Q: The target is an Encephalitozoon cuniculi protein annotated as similar to the apoptosis-related gene product TFAR19: MDQSDELIRRILDERSLEALCTLKHINKEKGEGLQNMLVQHFYATRRPIVYDEYIEIAKKMEEKSSSPVVNFKRRGSFFDLDDI

The starting binder is an antibody Fv, numbered sequentially along each chain: VH: QVQLVQSGGEVKKPGASVKVSCKASGYNFKNNALSWVRQAPGQGLEWMGWIIPNTGITNYEQKFQGRVTMTTDTSTGTAYMELRSLTSDDTAVYYCARMKIYPDLLYPQDYLDVWGQGTTVTVSS VL: DIQLTQSPDSLAVSLGERATINCKSSQSLYFSFFGKYLLAWYQQKPGQPPKLLIYWASSRYSGVPDRFSGSGSGTDFTLTISSLQAEDVAVYYCQQSVSPDYTFGGGTKVDIK

Predicted structure:
């Protein structure tokens, strides 16, 4: 059904896949956002993603969701409102 | 219509820097990547690097490591390439080109399908 | 780095005749994950940016005339123009993307004889 879900299983190592599946379960929107970034990264690099790379990309997603001026909001529910 | 529109030509002295912009329109900027390619007068195409706007991750060709910085502004859909410590060997037309890395494709379109018009950079003493 | 060598450097072909351009790589361009040879061909006319013609060694990009075809496998690839038209006078480049460090061939200039 979802070709992106099939693809991600082929490009992540086991540890990264477990971490992504956990994130998707806890927060579907963030999990799907990270999955898109991981697929894009694979498409650009031609290399499967190991856990250290997974963590680096996950940090990039978190940096995008934070505003330097309004970092004080990242502890609360308003954190996601600044991502739009 | 998919377009990449680049900033105008520049004349620089050796040792200076140049920053070329590439404004994208007609497609989802965050769902694709960009390569920069240059062409010296009468010469072939030389790939310089790519950037993934969604993550900001870059990959630079080895000869440009330390001299090039590629960035994007996703709010305006604009990519930038800055080349520092210019010499006359950097005189060239600089192109930006789209790499289709849209995540819902079964197979990426990893070739350079849309090109900007080019920006001529002349480095002369 | 993957090196691409094009031959010839230039050729002159009569209108309506076949033009053949070769690209040889220093290593296989097969990417098993996609099951494709990641080689593209570009056309560049004077004063213009390059235009994509062929991707995955043999697939024609949208809007490219049928007279353009790509073939080859492994390390040896060919661009063929089956019946050269005046508008086909250009420099042609191959390019590999099996590596994230993209490389281009040196180019082949095609002229009317």
């Amino acid at each position: 059904m979802d070709q992106s879900d099939e693809l991600i299983r082929r490009i992540l190592d086991e540890r990264s896949l477990e971490a992504l599946c956990t994130l998707k379960h806890i927060n579907k929107e963030k999990g799907e956002g990270l999955q898109n970034m991981l697929v894009q990264h694979f498409y650009a690099t031609r290399r499967p993603i190991v856990y250290d790379e997974y963590i680096e990309i996950a940090k990039k997603m978190e940096e995008k969701s934070s505003s330097p001026v309004v970092n004080f909001k990242r502890r609360g529910s308003f954190f996601d409102l600044d991502d739009i | 219509q998919v377009q990449l529109v680049q900033s105008g030509g520049e004349v620089k002295k050796p040792g200076a820097s140049v920053k070329v912009s590439c404004k994208a329109s007609g497609y989802n900027f965050k769902n694709n990547a960009l390569s920069w390619v240059r062409q010296a007068p009468g010469q072939g195409l030389e790939w310089m690097g790519w950037i993934i706007p969604n993550t900001g991750i870059t990959n630079y060709e080895q000869k440009f490591q330390g001299r090039v910085t590629m960035t994007t502004d996703t709010s305006t859909g604009t990519a930038y390439m800055e080349l520092r410590s210019l010499t006359s060997d950097d005189t060239a037309v600089y192109y930006c080109a789209r790499m289709k890395i849209y995540p819902d494709l079964l197979y990426p379109q990893d070739y350079l399908d849309v090109w900007g018009q080019g920006t001529t950079v002349t480095v002369s003493s | 780095d993957i090196q691409l060598t094009q031959s010839p450097d230039s050729l002159a072909v009569s209108l309506g005749e076949r033009a053949t351009i070769n690209c040889k790589s220093s290593q296989s361009l097969y990417f098993s994950f996609f099951g494709k040879y990641l080689l593209a061909w570009y056309q560049q006319k004077p004063g213009q940016p390059p235009k994509l013609l062929i991707y995955w060694a043999s697939s024609r990009y949208s809007g490219v005339p049928d007279r353009f075809s790509g073939s080859g496998s492994g390390t040896d690839f060919t661009l063929t123009i089956s019946s050269l038209q005046a508008e086909d006078v250009a420099v042609y480049y191959c390019q590999q993307s099996v590596s994230p460090d993209y490389t281009f061939g040196g180019g082949t200039k095609v002229d009317i004889k």

Where does it sit?

A: Mainly on the target's helical stretch from Asn36 to Thr45 and the loop residue Arg46. The light chain also reaches target Leu7, Arg10 and Ile11, and the heavy chain reaches Lys64. All structures and binding outcomes here come from computation, not measurement.

Q: What does heavy-chain Y102G do in CDR-H3?

A: It is predicted to leave binding about the same. Tyrosine and glycine both only graze target Tyr43, so the ring seems to add little. The starting design remains the parent, the best design so far, on which each variant is built.

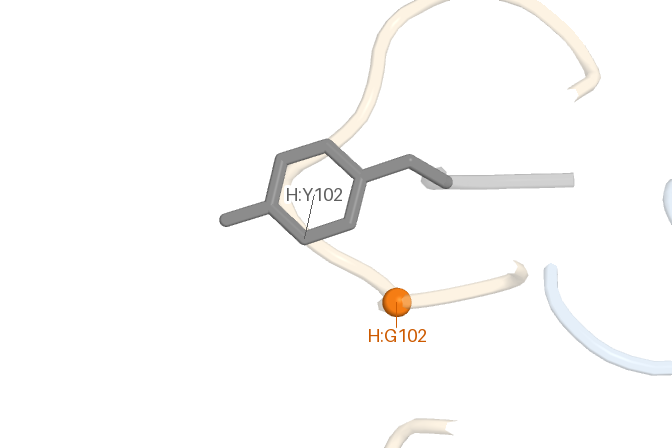
Heavy-chain Y102G, with the old side chain gray and the new one orange; target residues, blue in close-ups, are too distant to appear here. The close-ups each come from a single predicted structure, whose polar contacts are dashed; only those that persist from model to model count as bonds in the text.

Q: And its neighbor, heavy-chain P103K?

A: That is expected to reduce affinity. Proline rests against target Asn36, Val39 and Gln40, whereas lysine finds no lasting contact. A compact ring probably suits this helix surface better than a long, charged chain. Heavy-chain Leu106 picks up target Gln3, but the variant is dropped.

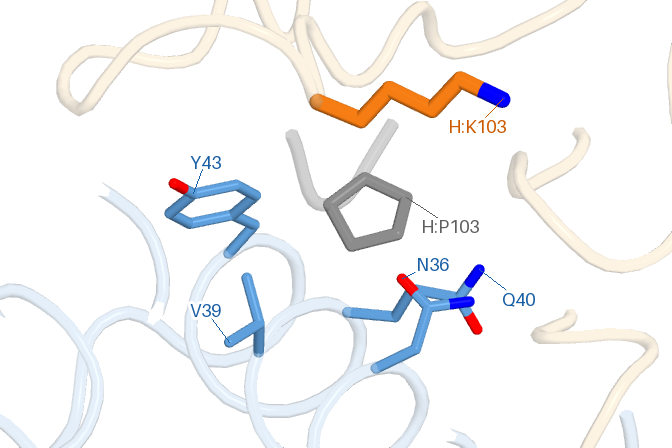
Heavy-chain P103K beside target Asn36, Val39, Gln40 and Tyr43.

Q: What about light-chain F34M, in CDR-L1?

A: Binding is predicted to diminish. Phenylalanine lies against target Phe42 and Tyr43, and methionine holds neither. Both side chains are hydrophobic, so the flat ring is probably what matters.

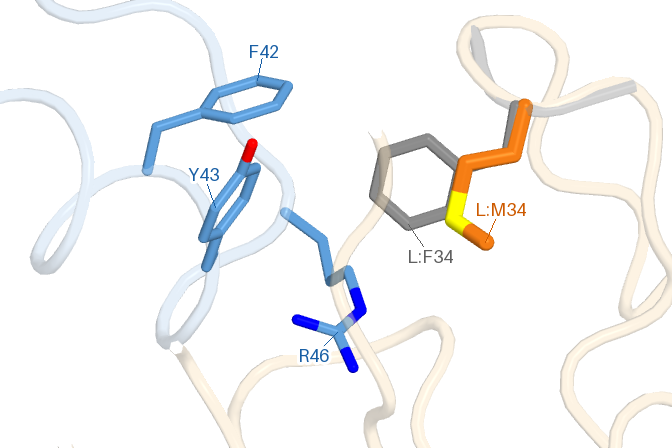
Light-chain F34M with target Phe42, Tyr43 and Arg46.

Q: How does light-chain P100L fare in CDR-L3?

A: It is expected to reduce affinity. Leucine keeps proline's contact with target Thr45 and adds Arg46, which also gains a hydrogen bond from light-chain Tyr102. These contacts don't explain the decline; proline's restricted backbone may help shape the loop.

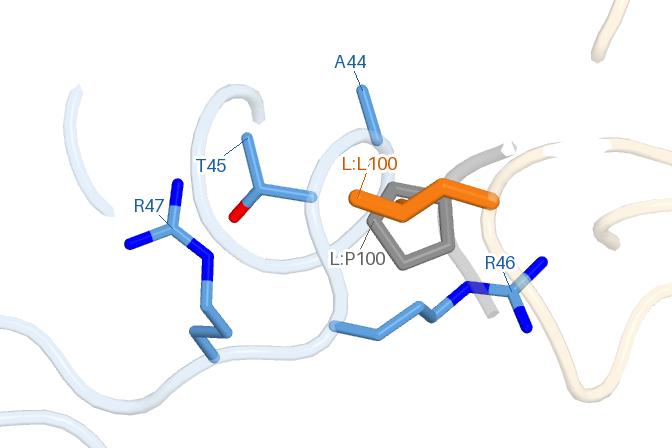
Light-chain P100L near target Ala44, Thr45, Arg46 and Arg47.

Q: And light-chain L38E, in CDR-L1?

A: This substitution is predicted to boost binding. Leucine simply leans on target Arg46, while glutamate forms a salt bridge with it, and light-chain Phe34 now touches that arginine too. Pairing opposite charges is the likely benefit. This variant becomes the parent.

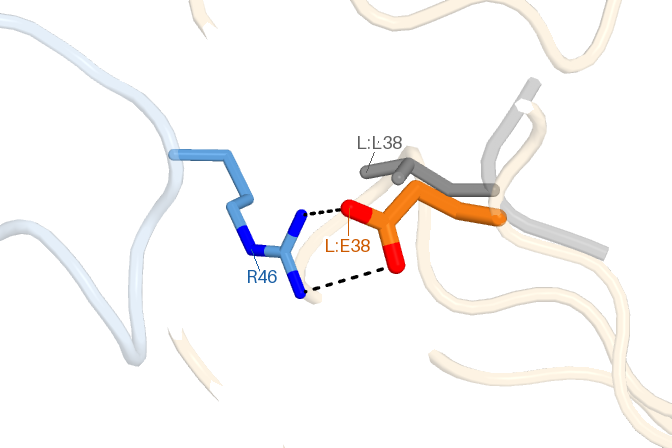
Light-chain L38E beside target Arg46.

Q: What happens with heavy-chain N32L, in CDR-H1?

A: Expected affinity is greatly reduced. Asparagine only brushes target Gln40, yet with leucine the antibody cannot be placed reliably. So slight a contact doesn't account for this, though the small polar side chain may support the loop's conformation.

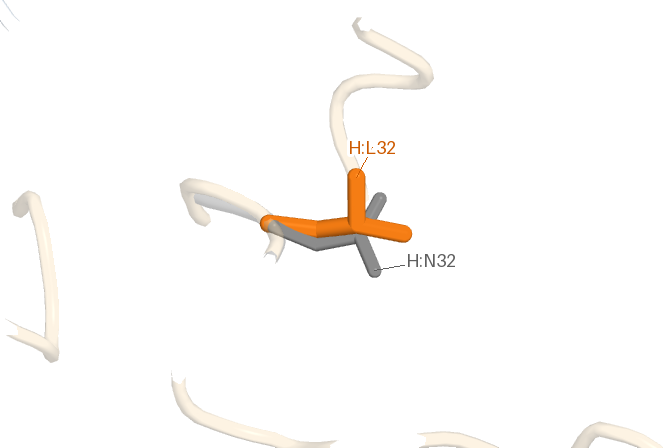
Heavy-chain N32L, with the variant laid onto the parent's pose.

Q: What about heavy-chain P108D, in CDR-H3?

A: Predicted binding hardly changes. Proline sits against target Tyr43, which aspartate only skims. Nearby, heavy-chain Pro103 loses target Asn36 and Gln40, and heavy-chain Asn31 loses its backbone hydrogen bond to Gln40, while heavy-chain Asn54 gains packing there. The interface appears to absorb this rearrangement, and the parent stays.

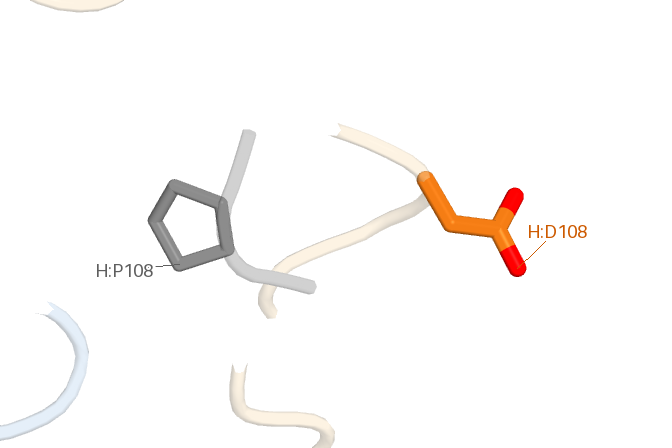
Heavy-chain P108D, with the parent laid onto the variant's pose.

Q: And light-chain F34Y?

A: It is predicted to diminish binding sharply. The parent's phenylalanine touches target Phe42, Tyr43 and Arg46, but the tyrosine variant has no dependable placement. Its added hydroxyl may be hard to accommodate. Together with the methionine result, this suggests a need for a wholly nonpolar ring.

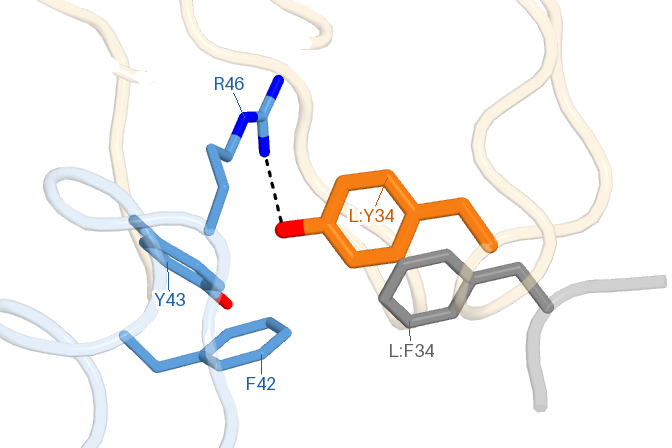
Light-chain F34Y with target Phe42, Tyr43 and Arg46.

Q: What does light-chain F31S do in the same loop?

A: A large reduction in affinity is expected. Phenylalanine covers target Phe42 and Arg46, and serine is probably too short to reach either. Heavy-chain contacts shift as well: Ile52 gains target His41 and Met99 gains target Ala44, while Pro103 loses target Asn36 and Val39. The gains apparently cannot replace the ring.

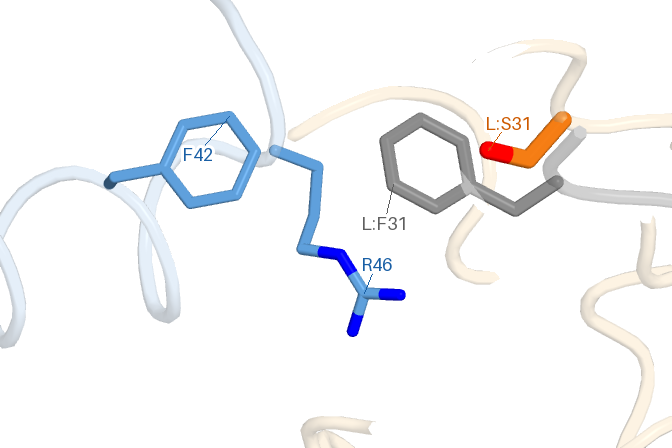
Light-chain F31S beside target Phe42 and Arg46.

Q: How about light-chain V98Y, in CDR-L3?

A: It is expected to enhance affinity. Valine and tyrosine both make only glancing contact with target Arg46, and light-chain Phe34 loses its packing there, so the contacts don't explain the gain. The new parent carries both L38E and V98Y.

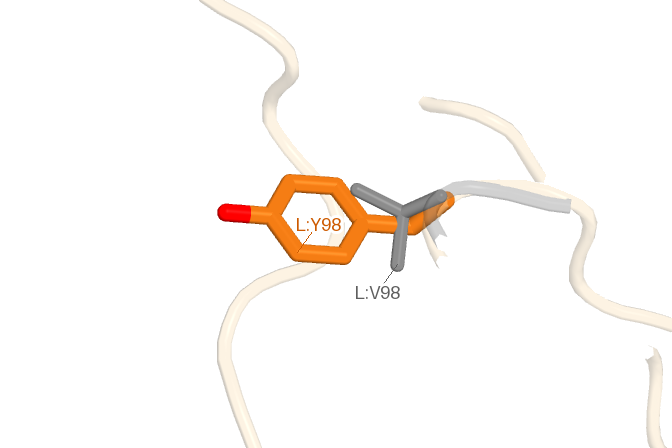
Light-chain V98Y, with no target residue close enough to be drawn.

Q: And heavy-chain K30W, in CDR-H1?

A: Predicted binding diminishes greatly. Lysine's backbone hydrogen-bonds to target Gln40, whereas the tryptophan variant yields no trustworthy arrangement of the complex. The bulky indole may crowd this edge of the interface or distort the loop.

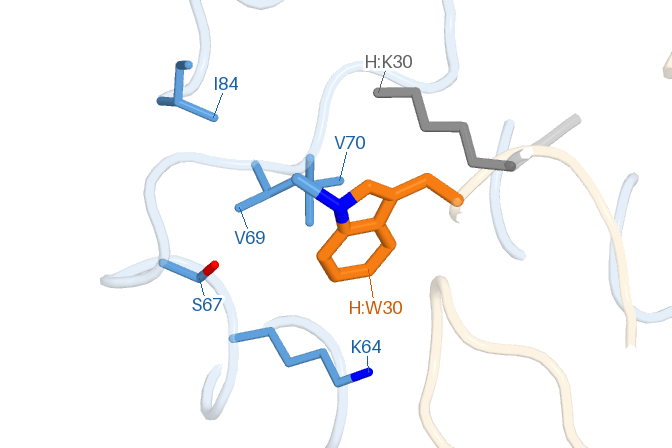
Heavy-chain K30W with target Lys64, Ser67, Val69, Val70 and Ile84.

Q: What about light-chain S97D, in CDR-L3?

A: That is expected to reduce affinity severely. Serine's backbone hydrogen bond to target Arg46 gives way to a salt bridge, and the antibody shifts. Arg46 gains packing from heavy-chain Asp110 and light-chain Phe34 but loses it from light-chain Glu38. Heavy-chain Leu105 loses its backbone hydrogen bond to target Tyr43, and heavy-chain Pro103 leaves target Asn36. With Glu38 and Asp110 already pairing with the arginine, a third carboxylate may concentrate too much negative charge.

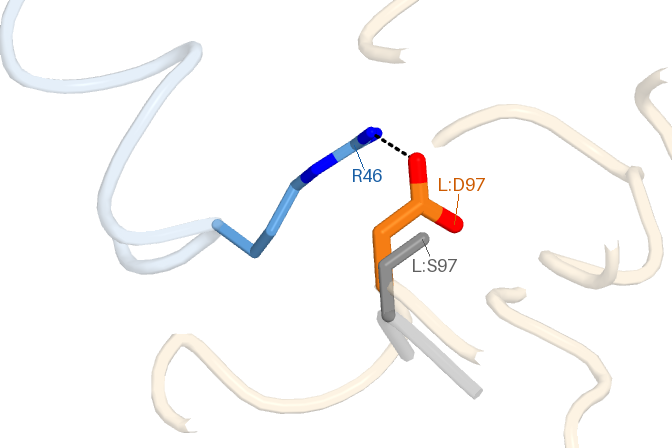
Light-chain S97D beside target Arg46.

Q: And heavy-chain K30T?

A: Expected affinity is essentially unchanged, so the parent keeps lysine. Threonine preserves the backbone hydrogen bond to target Gln40. This position seems not to need a positive charge, although tryptophan suggests a limit on bulk.

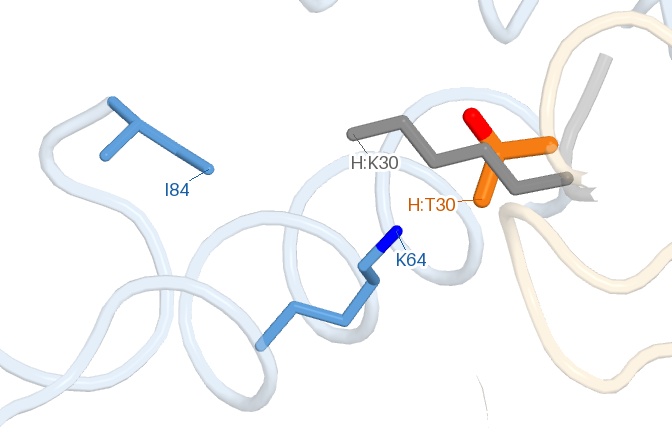
Heavy-chain K30T with target Lys64 and Ile84.

Q: What does heavy-chain D110N do in CDR-H3?

A: It is predicted to diminish binding. Aspartate's salt bridge with target Arg46 becomes a hydrogen bond, and asparagine also bonds to the backbone of target Tyr43. The pose moves, and light-chain Phe34 regains Arg46. Since the two side chains are similar in size, the lost charge is the likely cause.

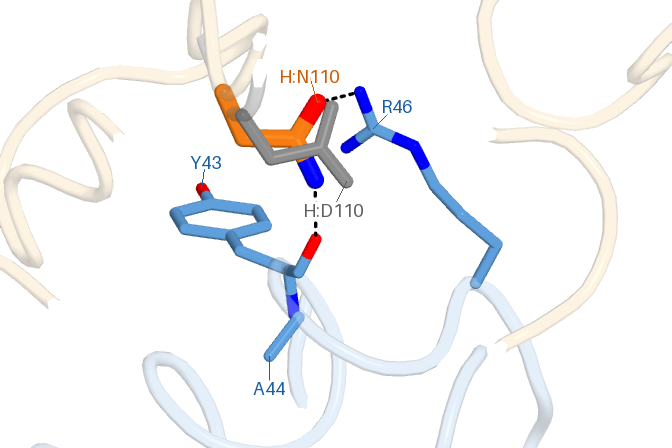
Heavy-chain D110N near target Tyr43, Ala44 and Arg46, with the parent laid onto the variant's pose.

Q: How does light-chain F33I fare in CDR-L1?

A: Affinity is expected to be much reduced. Phenylalanine nestles among target Leu7, Arg10, Ile11 and Phe42, and its backbone hydrogen-bonds to Arg10. With isoleucine, the antibody's position becomes uncertain. A shorter, branched side chain probably cannot span these two helical segments.

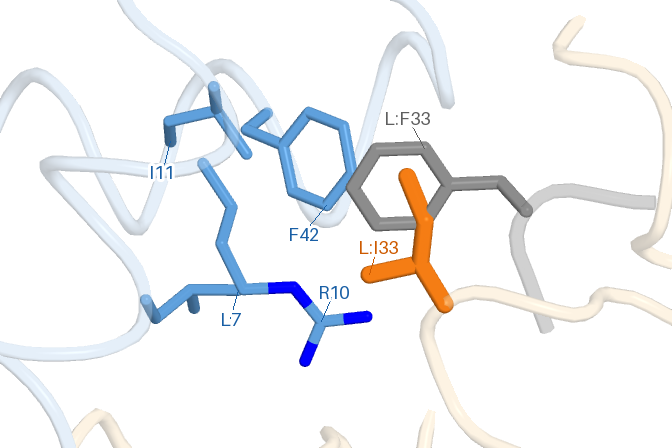
Light-chain F33I among target Leu7, Arg10, Ile11 and Phe42.

Q: And light-chain P100S?

A: This is predicted to diminish binding steeply. Proline rests on target Thr45, while serine leaves no convincing model of the complex. As both a larger nonpolar residue and a small polar one do worse here, proline's rigidity is plausibly what counts.

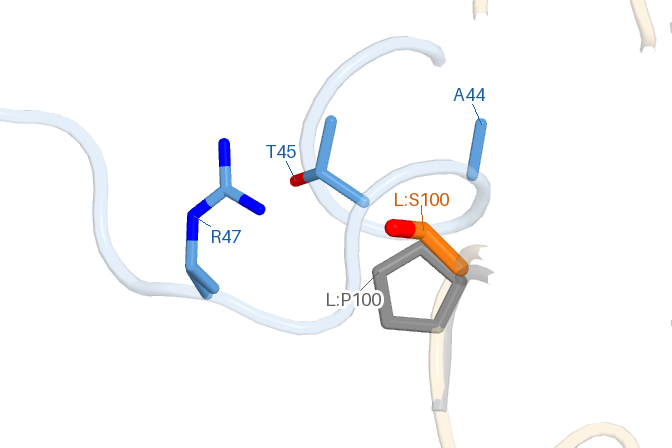
Light-chain P100S near target Ala44, Thr45 and Arg47.

Q: Which design comes out best overall?

A: The one carrying light-chain L38E and V98Y. It is predicted to bind better than the starting design, with moderate confidence in the modelled interface. Its sequence is: VH: QVQLVQSGGEVKKPGASVKVSCKASGYNFKNNALSWVRQAPGQGLEWMGWIIPNTGITNYEQKFQGRVTMTTDTSTGTAYMELRSLTSDDTAVYYCARMKIYPDLLYPQDYLDVWGQGTTVTVSS VL: DIQLTQSPDSLAVSLGERATINCKSSQSLYFSFFGKYELAWYQQKPGQPPKLLIYWASSRYSGVPDRFSGSGSGTDFTLTISSLQAEDVAVYYCQQSYSPDYTFGGGTKVDIK

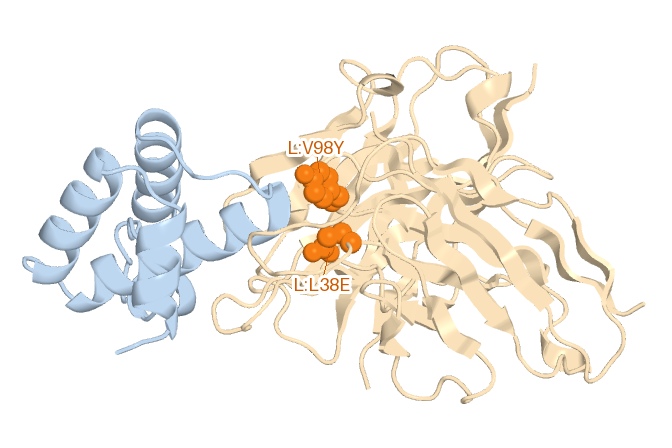
The whole final complex, with the target pale blue, the binder pale orange and the side chains from light-chain L38E and V98Y as orange spheres.

Q: What does this target want from a binder?

A: The predictions favor two acidic partners for target Arg46, light-chain Glu38 and heavy-chain Asp110, with neutral light-chain Ser97 supplying a backbone hydrogen bond. They favor phenylalanines at light-chain 31, 33 and 34 around target Phe42, and prolines at heavy-chain 103 and light-chain 100 against the helix. Tyrosine is preferred to valine at light-chain 98, for reasons that remain unclear. Heavy-chain Trp50, Ile52, Asn54 and Ile101 also line the interface, but no variant tests them.

Heavy-chain 102 tolerates glycine, 108 aspartate and 30 threonine. The predictions argue against a third acid at light-chain 97, neutralizing heavy-chain Asp110, tryptophan at heavy-chain 30, leucine at heavy-chain 32, and replacing those two prolines or three phenylalanines, even with something as similar as tyrosine at light-chain 34.